# Side chains at a nanobody interface with a hemerythrin-like protein

The target is a hemerythrin-like domain-containing protein from Pseudomonadota.

Target sequence: MLIVDKFIAAVTPMESEKDRADARAKAFAAAEPGDWLSLVLNHHLELEDALAAIEELSTPGERRDAFKEFSIFLVGHAIAEEGVIYPALAAHSEAGHANMAYSEQAAVKIEMAVLEQLDPLSEEFEDKLEAVKGALLHHMYEEESDWFLALKKNATPADQELMTNRYAEEFDRYTGDMELTDDEDEDEEDGR

Starting nanobody, numbered sequentially along the chain: EVQLVESGGGLVQPGGSLTLSCAASGSIFNFYKMAWYRQAPGKKRELVAGISLLGRRKYMDSVKGRFTISRDNAKNSVYLQMNSLRAEDTAVYYCAALLYRPGDPETTAAYWGQGTLVTVSS

Structure prediction before any mutation:
């Protein structure tokens, strides 16, 4: 058993779907349009939508393509959080929460690399994807219900403005370099 | 802060085509789901098409197959290609950047454009 698998299993979420929805609503209420928290929350929504889209696809080619897009977006989001948000979390809240955030995100990224090597129609892929989904949802819940609310309250306005600008820069730098899937005029007709 | 400026509206005959453009200012465009809305005289403003950060598209039933929404994040721009236009497509079209809130079926727009008029008439 890999340490990553043990970590994910040991952190089985105790929160309900309602708890996650309530936390997200509270986090959005604390955010201001255009601030770092609103940018992060919009990313969390997109991650959930992209993951749901993978689950709905049934051909290996479509699943592989959707997974690749999701992976690039997730890593870009994670890089921006790790470079900007988590250091601020350590500086303005508790280092223990920042340590947990880094550790949980690293575990998810490792599992994403494993998923990339699996047959997208295999049972192993489905099982691992479900575990990653649970870990990601729990991680976002911890951020939205507690960690980022505390950070929003404790960080100075100047620090929050810097966080906003740096978060956006880091995400754009990564995703621009990795070439997110180009959107042709004949893209998916699914208008979700 | 994001500002949205639409262009491309005009007069077109039924069956014709038109491309609407929406240019956004601001370094954070890539963090919003984008949408086109329209409002005909005496009617409520209605969602026409939406596009997520990863390019997933959504359309109202009456325009599906005729309209295509797209975004170019490098140019901070959103487009609406409108084909096979009909008289009922006549409206002021608005570009919007959306701030999604769970449990709200009518997504709250964080930013709106000024609107561009599309008239479909013989």
């Amino acid at each position: 058993m890999l340490i990553v698998d043990k970590f994910i299993a040991a952190v089985t979420p105790m929160e309900s779907e309602k708890d996650r929805a309530d936390a997200r609503a509270k986090a959005f209420a604390a955010a201001e349009p255009g601030d770092w928290l609103s940018l992060v929350l919009n990313h969390h929504l997109e991650l959930e939508d992209a993951l749901a889209a993978i689950e709905e696809l049934s051909t290996p080619g479509e699943r592989r393509d959707a997974f690749k897009e999701f992976s690039i977006f997730l890593v870009g989001h994670a890089i921006a959080e790790e470079g900007v948000i988590y250091p601020a979390l350590a500086a303005h809240s508790e280092a223990g929460h920042a340590n947990m955030a880094y550790s949980e995100q690293a575990a998810v990224k490792i599992e994403m690399a494993v998923l990339e090597q699996l047959d997208p129609l295999s049972e192993e892929f489905e099982d691992k994807l479900e575990a990653v989904k649970g870990a990601l949802l729990h991680h976002m819940y911890e951020e939205e219900s507690d960690w980022f609310l505390a950070l929003k309250k404790n960080a100075t306005p100047a620090d929050q403005e810097l966080m906003t600008n740096r978060y956006a820069e880091e995400f754009d730098r990564y995703t621009g370099d990795m070439e997110l899937t180009d959107d042709e005029d004949e893209d998916e007709e699914d208008g979700r | 802060e994001v500002q949205l400026v639409e262009s491309g509206g005009g007069l077109v005959q039924p069956g014709g085509s038109l491309t609407l453009s929406c240019a956004a200012s601001g370094s954070i465009f890539n963090f919003y789901k984008m949408a086109w809305y329209r409002q005909a005289p005496g009617k409520k403003r209605e969602l026409v098409a939406g596009i997520s950060l990863l390019g997933r598209r959504k359309y109202m039933d009456s325009v599906k197959g005729r309209f295509t929404i797209s975004r170019d994040n490098a140019k901070n721009s959103v487009y609406l290609q409108m084909n096979s236009l009909r008289a009922e497509d006549t409206a002021v079209y608005y570009c919007a950047a959306l701030l999604y809130r769970p449990g709200d079926p009518e997504t709250t727009a964080a930013y709106w454009g000024q609107g561009t008029l599309v008239t479909v008439s013989s």

All structures and effects on binding described here are computed, and none has been tested by experiment.

## CDR2 and CDR1 around the target's Glu46 and Leu39

The first candidate changes the binder's Leu53 to Ile, in CDR2, for a predicted gain over the starting design. Both isomers rest against the target's Glu46 and Phe73, while the binder's Tyr32 picks up a contact with target Leu39. Branching nearer the backbone may seat the loop better, though the local contacts do not explain the gain. Ile53 is carried forward in the running best.

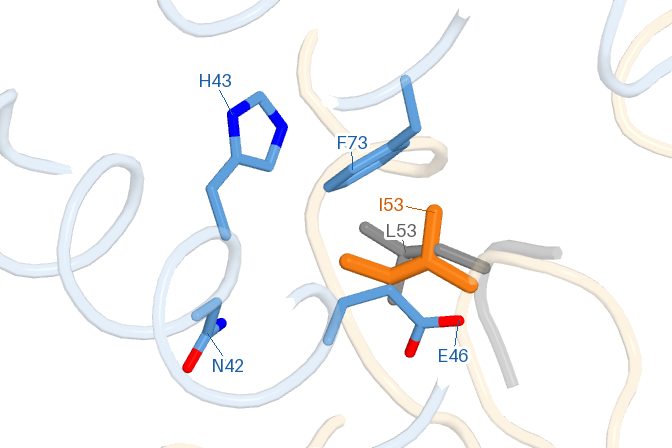
Leu53 to Ile, with the old side chain gray, the new one orange, and target Asn42, His43, Glu46 and Phe73 blue. Only one of the repeated predictions is pictured each time, with dashes for its possible hydrogen bonds; a bond that most other predictions lack is treated as absent in the text.

In CDR1, changing Tyr32 to Lys brings a large predicted loss. The tyrosine hydrogen-bonds to the backbone of target Gly34 and lies against target Leu39. A flexible, charged lysine is probably a poor replacement for that ring, but the variant cannot be placed reliably on the target, so its contacts are unknown. Tyr32 stays.

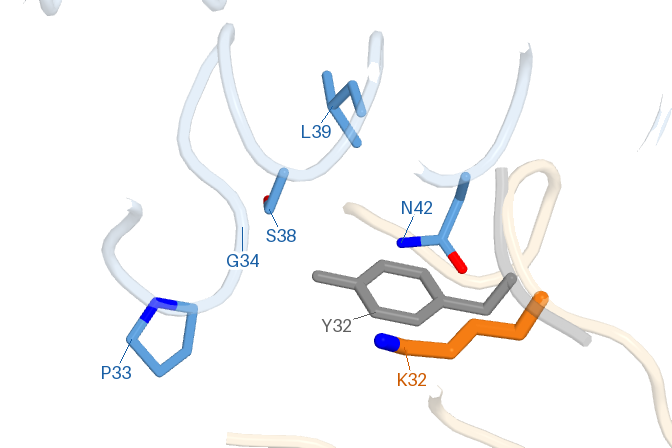
Tyr32 to Lys, shown with target Gly34, Ser38, Leu39 and Asn42.

## The loops around the target's Asn42

Substituting Tyr100 to Gly in CDR3 gives a large predicted gain. Tyrosine leans on the target's Phe28 and Leu45, whereas glycine gives up those contacts and makes a backbone hydrogen bond to target Asn42. Having no side chain may let the main chain approach the helix more closely. The gain comes even though binder Arg101 now sits near the like charge of target Arg24. Gly100 joins the running best.

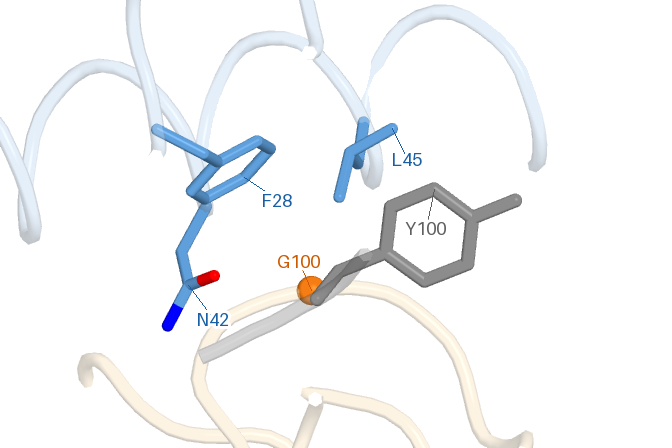
Tyr100 to Gly beside target Phe28, Asn42 and Leu45.

Back in CDR2, Ile53 to Arg produces a large predicted loss. In the running best, isoleucine fits against target Asn42, Glu46 and Phe73, and its backbone hydrogen-bonds to Glu46. Arginine might seem a natural partner for that glutamate, yet no dependable bound arrangement emerges. The site presumably prefers a compact hydrophobic group, and Ile53 is kept.

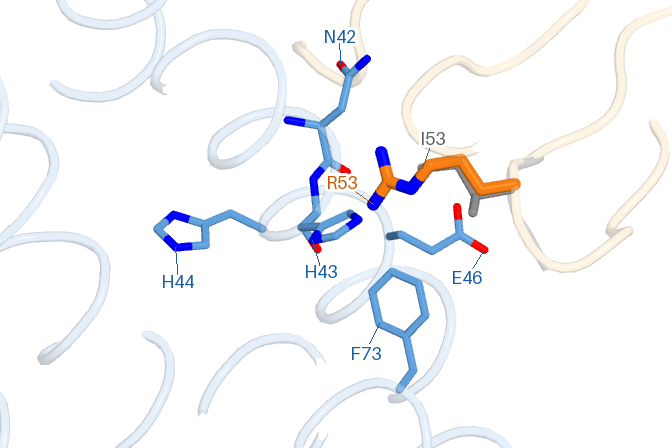
Ile53 to Arg, overlaid on the earlier design's pose, with target Asn42, His43, Glu46 and Phe73.

The next candidate takes Phe31 to His in CDR1, and the result is a predicted loss. Phenylalanine nestles among the target's Leu39, His43, Tyr167, Ala168, Phe171 and Asp172. Histidine keeps the backbone hydrogen bond to target Asn42 and adds hydrogen bonds to His43 and Asp172, but it no longer touches Tyr167, and binder Ile53 loses contact with Asn42. In this largely hydrophobic pocket, the new polar bonds apparently cannot repay the lost packing. Phe31 remains.

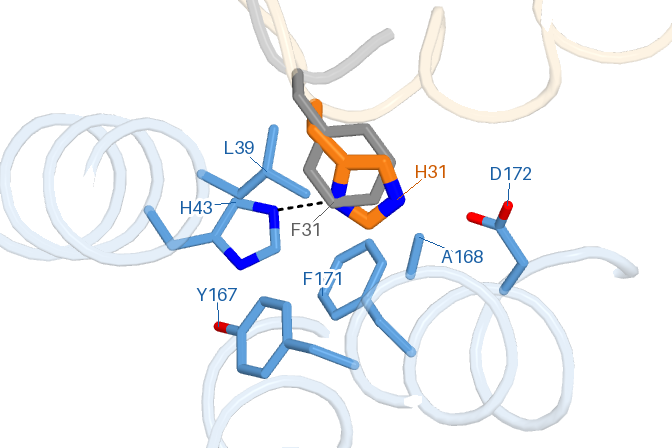
Phe31 to His among target Leu39, His43, Tyr167, Ala168, Phe171 and Asp172.

When the binder's Tyr32 goes to Thr, the predicted loss is large. Threonine only grazes target Asn42, with neither tyrosine's hydrogen bond to Gly34 nor its contact with Leu39. Binder Ile53 and Ala110 also come away from target Asn42 and Pro33, respectively. A hydroxyl alone seems insufficient without the ring that gives it reach, so the running best keeps tyrosine.

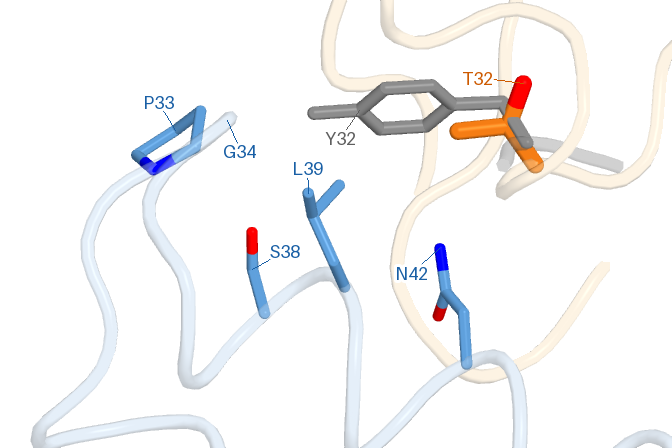
Tyr32 to Thr, with target Pro33, Gly34, Leu39 and Asn42.

## CDR2 and CDR3 near the target's Phe73 and Leu45

Changing Leu54 to Arg in CDR2 leads to a large predicted loss. Leucine lies against target Glu46, Glu69 and Phe73. Arginine preserves the backbone hydrogen bond to Glu46 and the contacts with Glu46 and Phe73, but loses Glu69 and forms no salt bridge. Glutamates have nonpolar stems as well as charged tips, which may be why leucine suits this acidic neighborhood. Leu54 is retained.

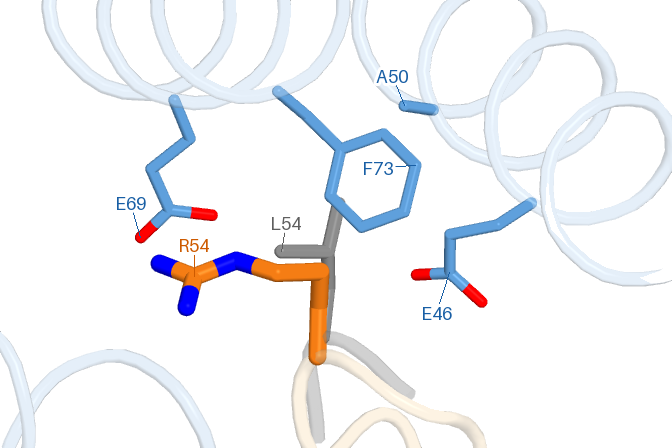
Leu54 to Arg near target Glu46, Ala50, Glu69 and Phe73.

In CDR3, Gly100 to Pro comes out as a predicted loss. Proline touches target Phe28 and Leu45, but the backbone hydrogen bonds from binder positions 98 and 100 to target Asn42 disappear, as does binder Phe31's contact with target Asp172. Binder Arg101 moves away from target Arg24 and bonds to the backbone of Phe28, evidently without making up the difference. Proline restricts the main chain and lacks an amide hydrogen, and either feature could disturb the fit at Asn42. Glycine stays.

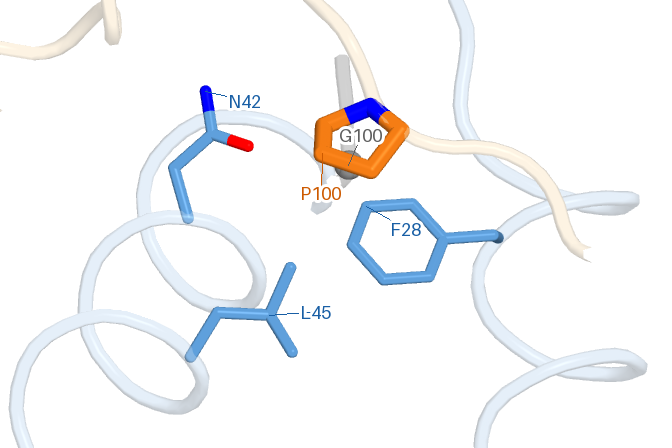
Gly100 to Pro, shown with target Phe28, Asn42 and Leu45.

At the same position, Gly100 to Ile yields a large predicted loss. Isoleucine reaches target Leu45, and binder Pro102 settles against target Arg24 and Phe28. Again, however, positions 98 and 100 lose their backbone bonds to target Asn42, while binder Phe31 parts from target Asp172 and binder Ile53 from Asn42. Tyrosine, proline and isoleucine all touch Leu45 and all fare worse than glycine, suggesting that backbone access to Asn42 matters more than packing here. The substitution is dropped.

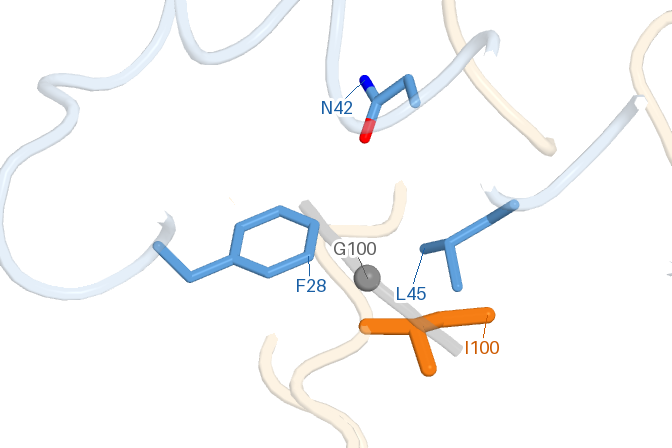
Gly100 to Ile alongside target Phe28, Asn42 and Leu45.

Substituting Arg56 to Leu in CDR2 leaves predicted binding essentially unchanged. In the model of the running best, arginine merely brushes target Ala53. Leucine sits against target Asp49 and Ala53, but binder Asn30 loses its hydrogen bond to target Asp172, and binder Ile53 its contact with target Asn42. These changes may roughly cancel, and Arg56 remains in place.

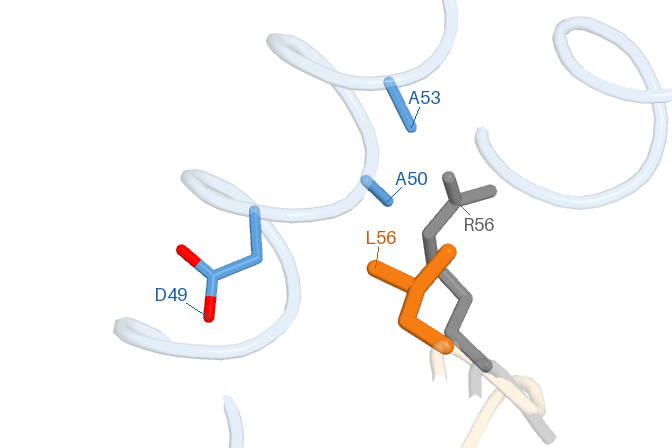
Arg56 to Leu beside target Asp49, Ala50 and Ala53.

With the binder's Leu54 changed to Tyr, the candidate shows a large predicted loss. The ring still meets target Glu46 and Phe73, but the Glu69 contact and the backbone hydrogen bond to Glu46 are gone. Farther off, binder Tyr111 stops resting on target Pro33. Both arginine and tyrosine are larger and more polar than leucine, so the site probably favors a moderately sized aliphatic group. Leu54 is kept.

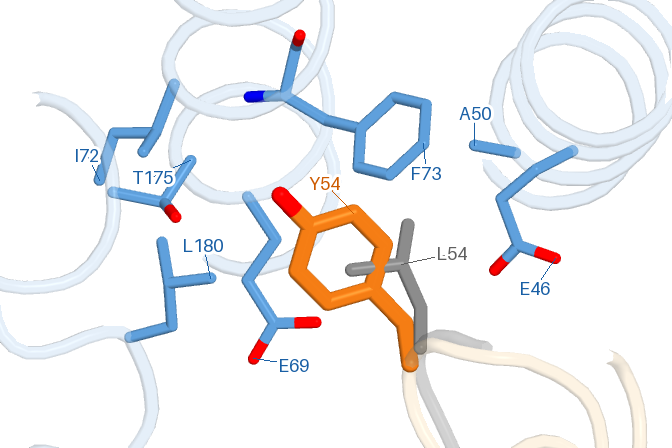
Leu54 to Tyr, with target Glu46, Glu69, Ile72 and Phe73 among the residues drawn.

## Along the target from Phe28 to Asp49

In CDR1, Lys33 to Pro delivers a predicted gain. Despite its positive charge, lysine makes only glancing contact with target Glu46 and Asp49. Proline instead rests on target Asn42, and binder Arg101 is no longer close to target Arg24. The new packing, a stiffer loop or reduced repulsion could each contribute. This candidate becomes the running best.

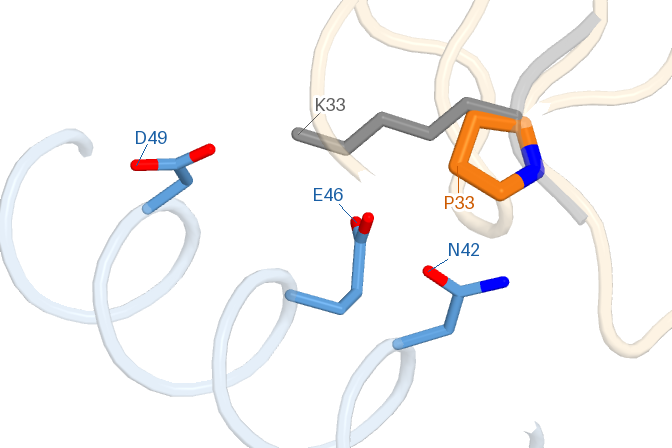
The binder's Lys33 to Pro near target Asn42, Glu46 and Asp49.

Taking Leu99 to Asp in CDR3 results in a predicted loss. Leucine spans the target's Phe28, Pro33 and Ser38, of which aspartate keeps only Phe28. Target Asn42 also loses its hydrogen bonds to the backbone of binder Leu98 and Gly100, and its contact with the binder's own Pro33. New contacts from binder Arg101 to target Phe28 and from binder Pro102 to target Ala25 do not compensate. A short, charged side chain on this mostly nonpolar patch likely shifts the loop, and Leu99 stays.

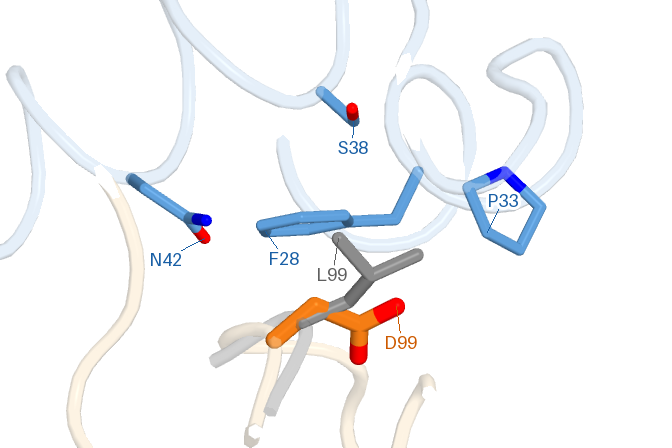
Leu99 to Asp with the target's Phe28, Pro33, Ser38 and Asn42.

For Phe31 to Asn in CDR1, the outcome is a predicted loss. Asparagine keeps the contact with target Leu39 and the backbone bond to Asn42, and it hydrogen-bonds to His43. It falls short of target Tyr167, Ala168, Phe171 and Asp172, however, and binder Asn30 loses its bond to Asp172. As with histidine, polar bonding seems a poor exchange for filling the pocket. The running best retains Phe31.

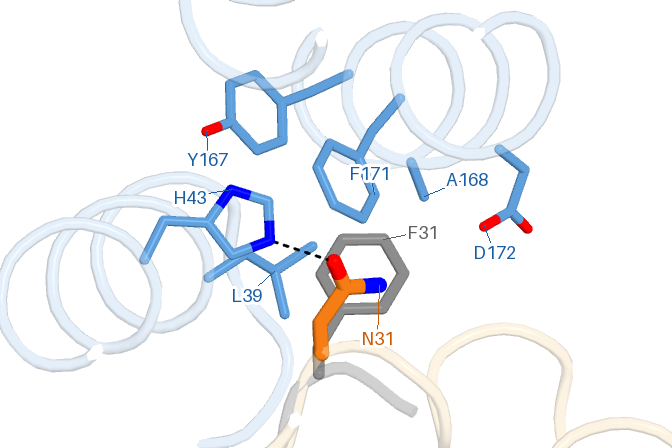
Phe31 to Asn amid target Leu39, His43, Tyr167, Ala168, Phe171 and Asp172.

Changing Ser52 to Thr in CDR2 is predicted to be about neutral. Either residue hydrogen-bonds to target Glu46, so the extra methyl group appears to be tolerated without adding anything. Ser52 is left as it is.

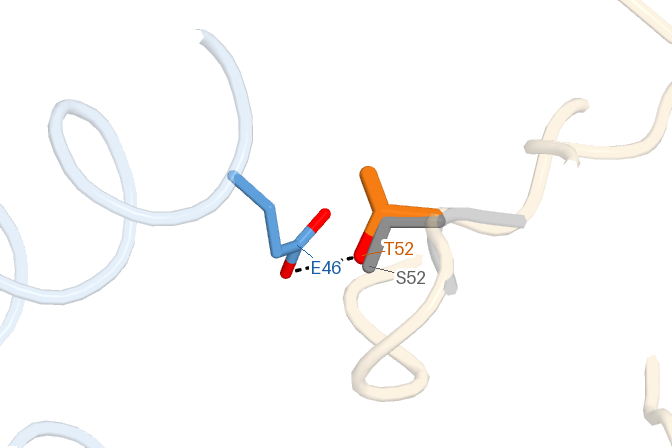
Ser52 to Thr next to target Glu46.

## The interface as a whole

The best design overall combines Leu53 to Ile, Tyr100 to Gly and Lys33 to Pro. It shows a large predicted gain over the start, and its interface is modeled with confidence.

Final sequence: EVQLVESGGGLVQPGGSLTLSCAASGSIFNFYPMAWYRQAPGKKRELVAGISILGRRKYMDSVKGRFTISRDNAKNSVYLQMNSLRAEDTAVYYCAALLGRPGDPETTAAYWGQGTLVTVSS

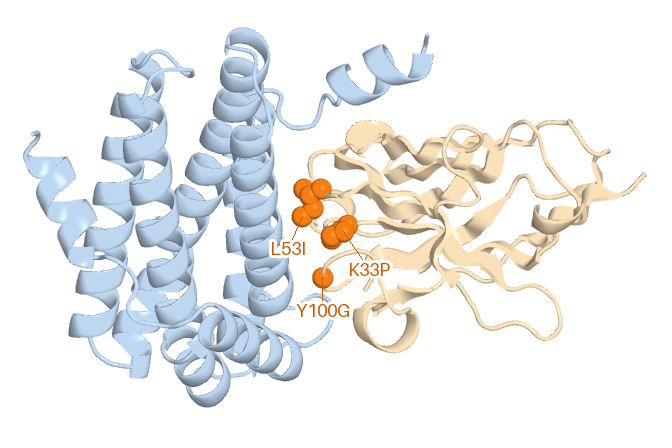
The final complex, with the target pale blue, the binder pale orange and the side chains that differ from the start as orange spheres.

The predictions favor a binder that brings all three loops to the target's Asn42. Binder Phe31, Leu98 and Gly100 hydrogen-bond to it through their backbones, while binder Pro33 and Ile53 lie against it. Glycine is preferred at position 100, and proline over lysine at 33.

Around this center, they favor closely fitting hydrophobic and aromatic side chains. Position 31 does best with phenylalanine, filling the pocket between target Leu39, Tyr167 and Phe171, and position 32 with tyrosine, reaching the backbone of target Gly34. Isoleucine at 53 and leucine at 54 cover target Glu46 and Phe73, and leucine at 99 covers target Phe28 and Pro33. There is more latitude at 52, which accepts serine or threonine, and at 56, which accepts arginine or leucine.

The predictions argue against smaller polar residues at 31, lysine or threonine at 32, tyrosine at 54, aspartate at 99, and bulky or rigid residues at 100. They also disfavor arginine at 53 or 54, however inviting the target's nearby glutamates may look.